# Designing a nanobody against an Apple domain-containing protein

The target is an Apple domain-containing protein from Rotaria sp. Silwood2, possibly just one domain of it.

Target sequence: MIMSSMIDVEFRCPNASCYPLAKISVSRLLYCQTACLAQERCRTINFHQSNNLCELFAEVPDNNDTILANTGTVLMTIIDGTRVPFD

Starting nanobody, numbered sequentially like the target: QVQLVESGGGLVQAGGSLRLSCAASGRTFSLDFMGWFRQAPGKEREFVAVVALKYGSTDYAHSVKGRFTISRDNAKNTVYLQMNSLKPEDTAVYYCAVISLSSSGDLKEYWGQGTQVTVSS

Predicted complex (target, then binder):
């Protein structure tokens, strides 16, 4: 396991300086997860199953204000020490 | 670009097994996925299984989970699809694919010519 997951929640940016590194359209969580692992700054993803939206973030959830309920969305975060460099 | 050669298709009775192979030649990038899609007559091509080449993570269509297993040969650019407990509804042309994920998140798909799998009742 390279990333941990939480289901039916999404990451919410804690402030205005936080914004997605990227928003990409992918049909599988695996593609969203891999995009994050390949992006040096990425620490967190939201994958919205209903519309195939993958959002990448440099920030990690650090309190309840950064995690919101959202049915059908998967939140994943990088497990410390598991980053593999982008080739 | 990448060239894909599938093999292992054929006719099999329901409940039987087949093992598909796909050899990739040319370049693959570390972000690539290799996998399988299938298309039955009169239906759209559908996802079957995929493996991330760098990380080894896999994903499966719900309809094949538990029956099909994707694997790769670490020494070669070859992936396999072990298909067990085959059903007539698995009858389709099976296509090998390389799926490249760019640094900007764009996906590009490269397809093989396909191999026929027919499951008789």
């Amino acid at each position: 396991m390279i990333m941990s997951s939480m289901i039916d929640v999404e990451f919410r940016c804690p402030n205005a300086s936080c914004y997605p590194l990227a928003k990409i359209s992918v049909s599988r969580l695996l593609y969203c997860q891999t995009a994050c692992l390949a992006q040096e700054r990425c620490r967190t993803i939201n994958f919205h199953q209903s519309n195939n939206l993958c959002e990448l973030f440099a920030e990690v959830p650090d309190n309840n204000d950064t995690i919101l309920a959202n049915t059908g969305t998967v939140l994943m975060t990088i497990i410390d020490g598991t980053r593999v460099p982008f080739d | 670009q990448v060239q894909l050669v599938e093999s292992g298709g054929g006719l099999v009775q329901a409940g039987g097994s087949l093992r598909l192979s796909c050899a990739a030649s040319g370049r693959t990038f570390s972000l690539d996925f290799m996998g399988w899609f299938r298309q039955a007559p009169g239906k759209e091509r559908e996802f079957v299984a995929v493996v991330a080449l760098k990380y080894g993570s896999t994903d499966y269509a719900h309809s094949v989970k538990g029956r099909f297993t994707i694997s790769r040969d670490n020494a070669k650019n070859t992936v396999y699809l072990q298909m067990n407990s085959l059903k007539p509804e698995d009858t389709a042309v099976y296509y090998c694919a390389v799926i490249s994920l760019s640094s900007s998140g764009d996906l590009k798909e490269y397809w093989g010519q396909g191999t026929q799998v027919t499951v008789s009742s």

All structures and binding changes here are computed predictions for each variant, not measurements.

## 1. What does Thr58Val do?

Thr58, in the binder's CDR2 loop, only grazes target Leu30. With valine there, the mutant is predicted to bind about as well as the starting design, which remains the current lead. Valine swaps a hydroxyl for a methyl and makes the same faint contact, so the interface probably depends little on that group.

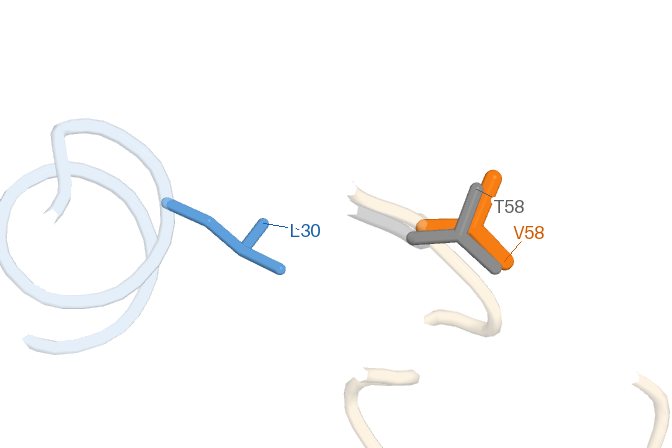
Thr58Val beside target Leu30, with the old side chain in gray, the new one in orange and target residues in blue. Here and below, any dashes link polar atoms that lie close in one sampled model; some don't hold up in repeat predictions, and the text doesn't count them.

## 2. How does Tyr55Lys affect binding?

Binder Tyr55, also in CDR2, rests against target Ile2, Thr34, Leu37 and Val84. The lysine mutant is expected to be a weaker binder and is set aside. It has no reliable modelled pose, but a flexible, charged chain is plausibly a poor substitute for a broad ring on this mostly nonpolar patch.

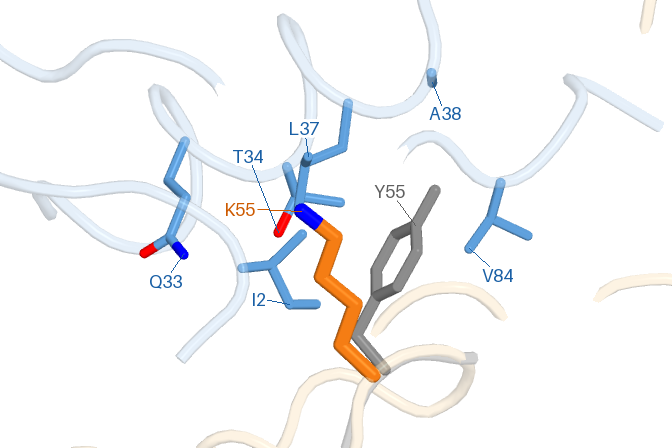
Tyr55Lys laid onto the earlier pose, with target Ile2, Thr34, Leu37 and Val84.

## 3. What comes of Ser104Leu?

Ser104 in the binder's CDR3 just brushes Ile24, on a target strand. Predicted binding is essentially unchanged, and the current lead stays. Leucine also only skims Ile24, which suggests that a hydrophobic side chain adds little when it has almost nothing to lie against.

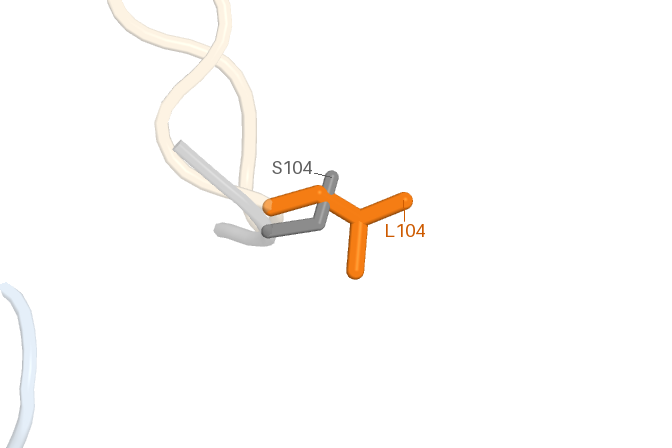
Ser104Leu, with no target residue close enough to be drawn.

## 4. How does Leu107Trp fare?

Binder Leu107, in CDR3, lies against target Val26 and Tyr31, where a strand meets a helix. Tryptophan is predicted to destabilize the complex and is not kept. The mutant cannot be placed with confidence, though its large, rigid ring may fit poorly in the space leucine fills.

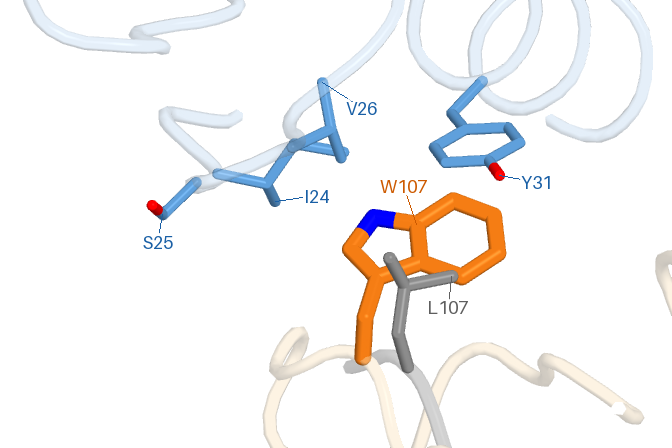
Leu107Trp near target Ile24, Ser25, Val26 and Tyr31.

## 5. What happens with Val50Ile?

Val50 in the binder's CDR2 contacts target Tyr31. The mutant is expected to bind much like the current lead and does not replace it. Isoleucine's extra carbon finds no partner beyond Tyr31. Elsewhere, binder Tyr55 gains a hydrogen bond to the backbone of target Leu37, while binder Asp59 loses contact with target Leu30.

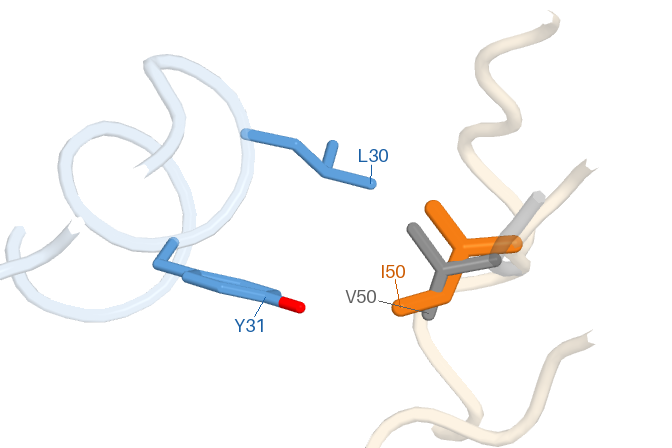
Val50Ile with target Leu30 and Tyr31.

## 6. What do Tyr55Leu/Leu101Pro do together?

Binder Tyr55 covers target Ile2, Thr34, Leu37 and Val84, and binder Leu101 in CDR3 meets target Ala35. This mutant is predicted to bind worse and is dropped. Its pose is uncertain, and either replacement could be responsible: leucine lacks tyrosine's ring and hydroxyl, while proline constrains the CDR3 backbone.

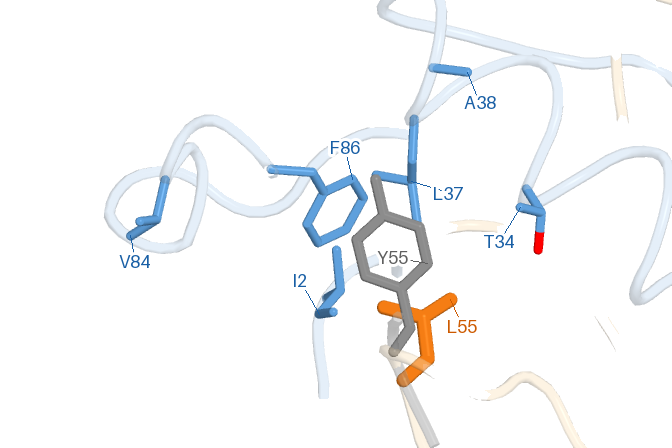
Tyr55Leu with target Ile2, Thr34, Leu37 and Val84.

## 7. What is the effect of Phe29Asp/Leu107Ser?

Phe29 in the binder's CDR1 has no lasting contact with the target, whereas binder Leu107 touches target Val26 and Tyr31. The pair is expected to give a weaker binder, so the current lead stands. No dependable pose emerges. Serine may give up useful nonpolar contact, but aspartate could also disturb CDR1.

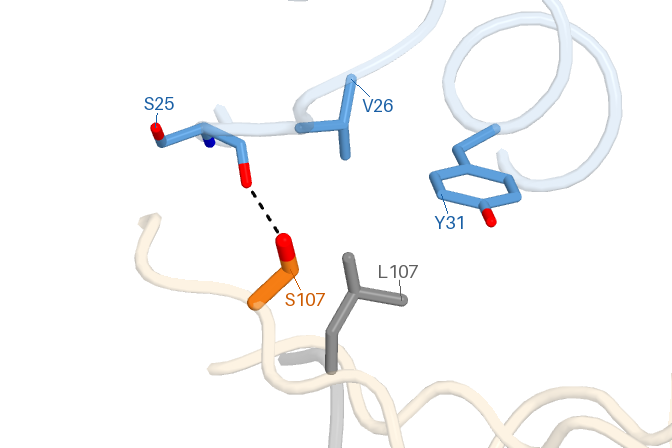
Leu107Ser near target Ser25, Val26 and Tyr31.

## 8. Where does Val50Leu lead?

Binder Val50 again starts out against target Tyr31. Leucine is predicted to stabilize the complex, and this mutant becomes the current lead. It reaches target Leu30 as well as Tyr31, probably because it branches farther from the backbone than valine or isoleucine. The gain comes even though binder Asp59 loses its salt bridge to target Arg28.

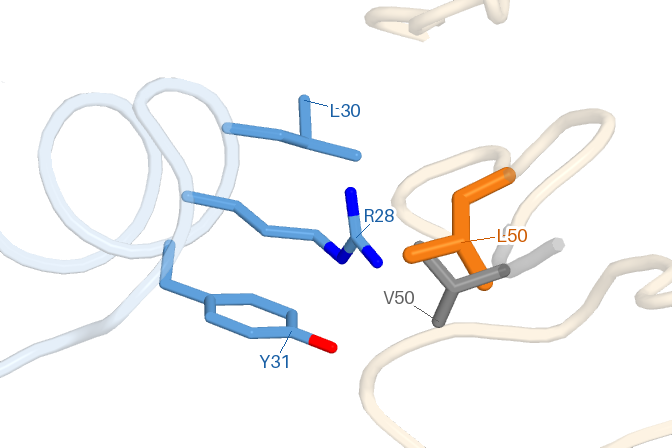
Val50Leu with target Arg28, Leu30 and Tyr31.

## 9. How does Leu50Phe/Ser57Leu compare?

Binder Leu50 now spans target Leu30 and Tyr31, while Ser57 in CDR2 sits just within reach of target Ile2, Leu30 and Gln33. The mutant is predicted to bind far worse and is discarded. It has no trustworthy pose. Phenylalanine may crowd the helix, but this mutant alone cannot separate the two replacements.

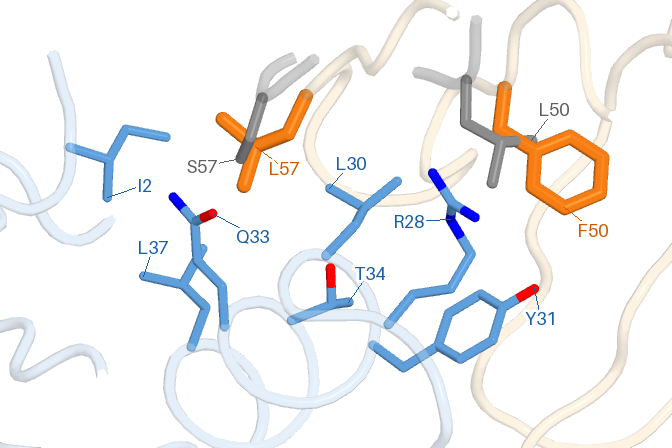
Leu50Phe/Ser57Leu among target Ile2, Leu30, Tyr31 and Gln33.

## 10. What does Leu50Pro change?

This replacement affects only binder Leu50, the partner of target Leu30 and Tyr31. A much weaker binder is expected, and leucine stays. The mutant's placement is unresolved. Proline has less reach and no backbone NH, so it may both lose the contacts and distort the strand leading into CDR2.

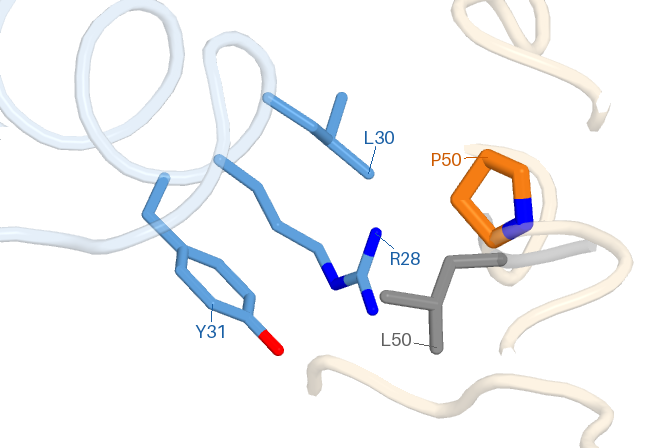
Leu50Pro laid onto the earlier pose, with target Arg28, Leu30 and Tyr31.

## 11. What follows from Tyr55Asp?

In the current lead, binder Tyr55 contacts target Ile2, Thr34, Leu37 and Val84 and hydrogen-bonds to the backbone of Ala38. Aspartate is predicted to destabilize the complex and is not carried forward. It makes only glancing contact with Gln33 and Leu37, and seems too short and polar to cover the patch. Binder Leu50 also loses target Leu30, and new contacts from binder Ala52 to Leu30 and binder Lys54 to Leu37 apparently do not compensate.

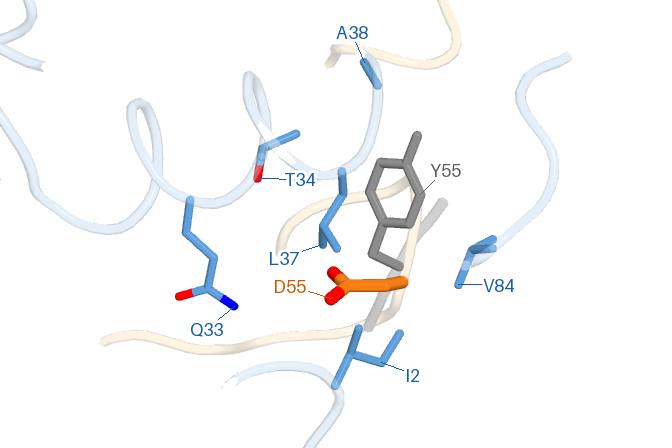
Tyr55Asp with target Ile2, Gln33, Thr34, Leu37, Ala38 and Val84.

## 12. How does Phe33Gly/Gly105Thr turn out?

Phe33 in the binder's CDR1 lies across target Leu30, Tyr31 and Thr34, and Gly105 in CDR3 is in marginal contact with target Ser25. Together the replacements are predicted to destabilize the complex greatly, and neither is kept. There is no convincing pose to inspect. Removing the ring could leave a cavity over the helix, although threonine might also strain CDR3.

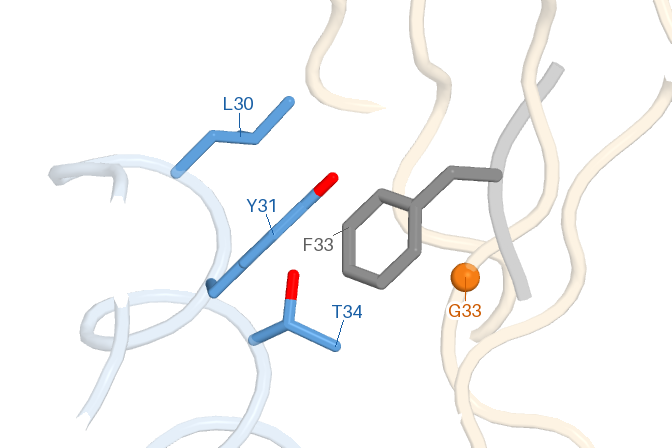
Phe33Gly with target Leu30, Tyr31 and Thr34.

## 13. And what about Phe33Leu?

Here only binder Phe33 changes, at its site on target Leu30, Tyr31 and Thr34. The mutant is predicted to bind about equally well, so the current lead keeps phenylalanine. Leucine holds Leu30 and Tyr31 but not Thr34, suggesting that nonpolar bulk matters more here than aromaticity.

Other contacts rearrange and may balance out. Binder Leu31 gains target Leu37, binder Leu101 gains target Thr34 and the Asp59 salt bridge returns, while binder Leu50 loses target Leu30 and binder Tyr55 loses target Thr34.

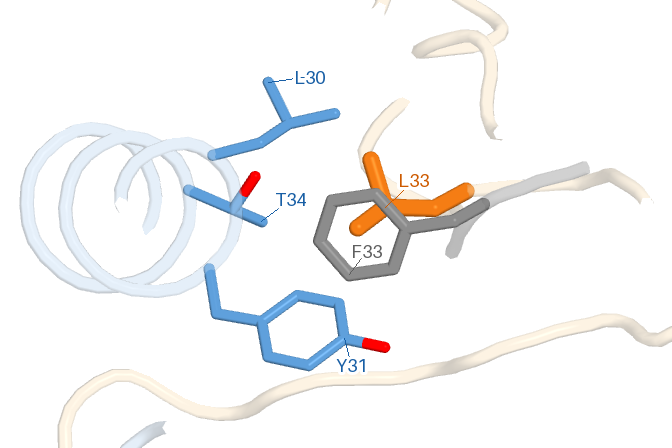
Phe33Leu with target Leu30, Tyr31 and Thr34.

## 14. What does Leu101Met do in CDR3?

In the current lead, binder Leu101 leans on target Tyr31. The methionine mutant is expected to be a stronger binder and takes over as the current lead. It contacts both Tyr31 and Ala35, about a helical turn apart, probably because its long, unbranched chain can bend along that surface.

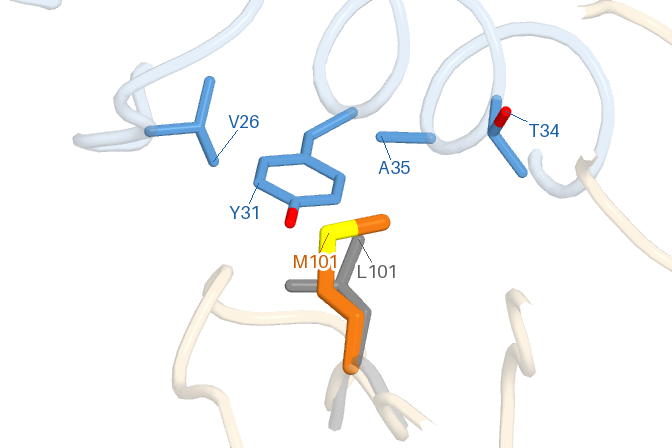
Leu101Met with target Val26, Tyr31, Thr34 and Ala35.

## 15. What results from Tyr55Lys/Leu107Ser?

Binder Tyr55 now touches target Ile2, Thr34 and Leu37 and hydrogen-bonds to the Leu37 backbone, while binder Leu107 meets target Tyr31. The mutant is predicted to bind much worse and is left behind. Its pose is unreliable. Tyr55Lys was already unfavorable alone, and serine may add to the loss by uncovering Tyr31.

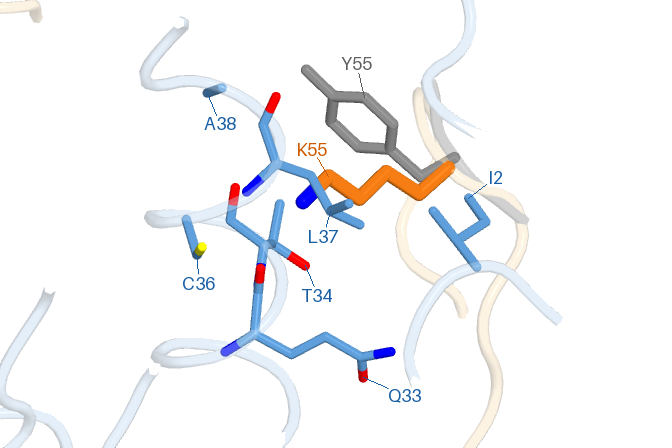
Tyr55Lys laid onto the earlier pose, with target Ile2, Thr34 and Leu37.

## 16. How does Asp59Met/Ser104Met play out?

Asp59 in the binder's CDR2 lies against target Leu30, and binder Ser104 grazes target Ile24. A far weaker binder is expected, and the current lead is retained.

The nanobody shifts on the target. Met59 contacts Ile2 and Leu30, while Met104 finds no consistent partner. Binder Phe33 leaves target Leu30 and Tyr31 for Leu37, and the framework's Phe47 leaves target Arg28 to join binder Phe37 on Leu30. The new contacts seem a poor trade for the old fit, though neither replacement is isolated as the cause.

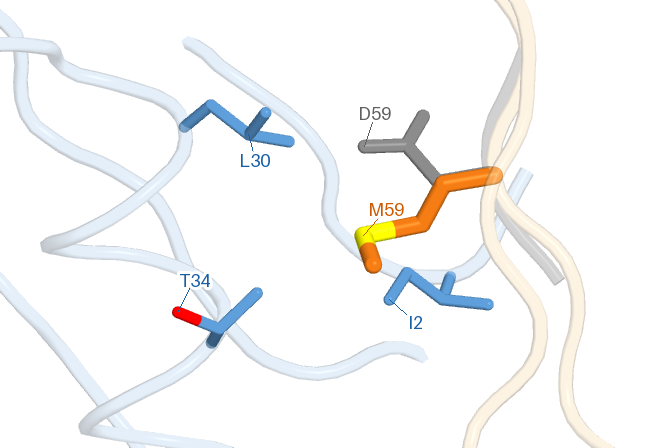
Asp59Met with target Ile2, Leu30 and Thr34, the old binder laid onto the new pose.

## 17. What do Phe29Ser/Ser57Leu do as a pair?

Binder Phe29 has no persistent target contact, and binder Ser57 now hydrogen-bonds to target Gln33. The mutant is predicted to bind better and becomes the current lead with both replacements.

Ser29 likewise makes no regular contact. Leu57 nestles among target Ile2, Leu30, Gln33 and Leu37, while binder Tyr55 gives up Ile2. Filling this largely nonpolar site is a plausible explanation, but a contribution from Ser29 cannot be excluded. Since Leu57 is accommodated here, Phe50 becomes the likelier problem in mutant 9.

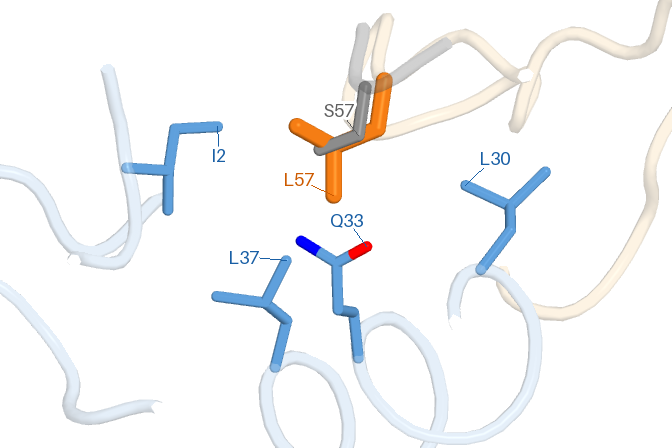
Ser57Leu with target Ile2, Leu30, Gln33 and Leu37.

## 18. What is the effect of Met101Phe?

Binder Met101 bridges target Tyr31 and Ala35. Phenylalanine is predicted to destabilize the complex, so methionine stays. The ring touches the same residues, and binder Ala52 and Tyr55 gain target Leu30 and Ile2, respectively. These contacts do not explain the loss, although a rigid ring may follow the helix less comfortably.

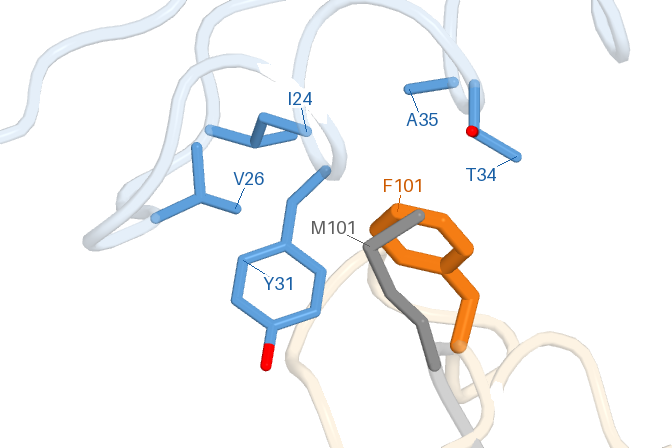
Met101Phe with target Val26, Tyr31, Thr34 and Ala35.

## Which design comes out best?

Mutant 17 is the best overall, carrying Phe29Ser/Val50Leu/Ser57Leu/Leu101Met. It is predicted to bind far better than the starting design, with a confidently modelled interface.

Final sequence: QVQLVESGGGLVQAGGSLRLSCAASGRTSSLDFMGWFRQAPGKEREFVALVALKYGLTDYAHSVKGRFTISRDNAKNTVYLQMNSLKPEDTAVYYCAVISMSSSGDLKEYWGQGTQVTVSS

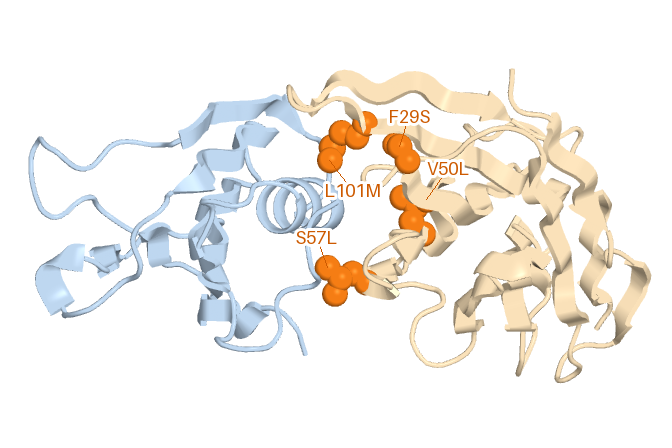
The final complex, with the target in pale blue, the binder in pale orange and side chains that differ from the start as orange spheres.

## What does this target want from a binder?

The predictions favor close nonpolar coverage of the target's helical surface from Leu30 to Ala38. Binder positions 33 and 50 cover Leu30 and Tyr31. Phenylalanine or leucine serves at 33, while leucine is preferred at 50 over valine and isoleucine. Flexible methionine at 101 spans Tyr31 and Ala35 and is favored over leucine and phenylalanine. Binder Ile99 and Leu107 also surround Tyr31, and binder Leu31 covers Thr34 and Ala38.

In CDR2, the predictions favor tyrosine at 55, whose ring lies on target Thr34, Leu37 and Val84 and which hydrogen-bonds to the helix backbone. Leucine at 57 fills the site near target Ile2, though its benefit appears only together with Phe29Ser. At the edges, binder Lys54 hydrogen-bonds to the backbone of target Pro85, and target Arg28 meets binder Phe47 and Asp59. The Asp59 salt bridge is present in the final design but comes and goes without tracking predicted binding.

The predictions argue against lysine or aspartate at 55, proline at 50 and large rings at 101 or 107. Phenylalanine at 50, glycine at 33, serine at 107 and methionine at 59 are also suspect, though each was tried only alongside another replacement. Making peripheral positions more hydrophobic, as with valine at 58 or leucine at 104, brings no predicted gain.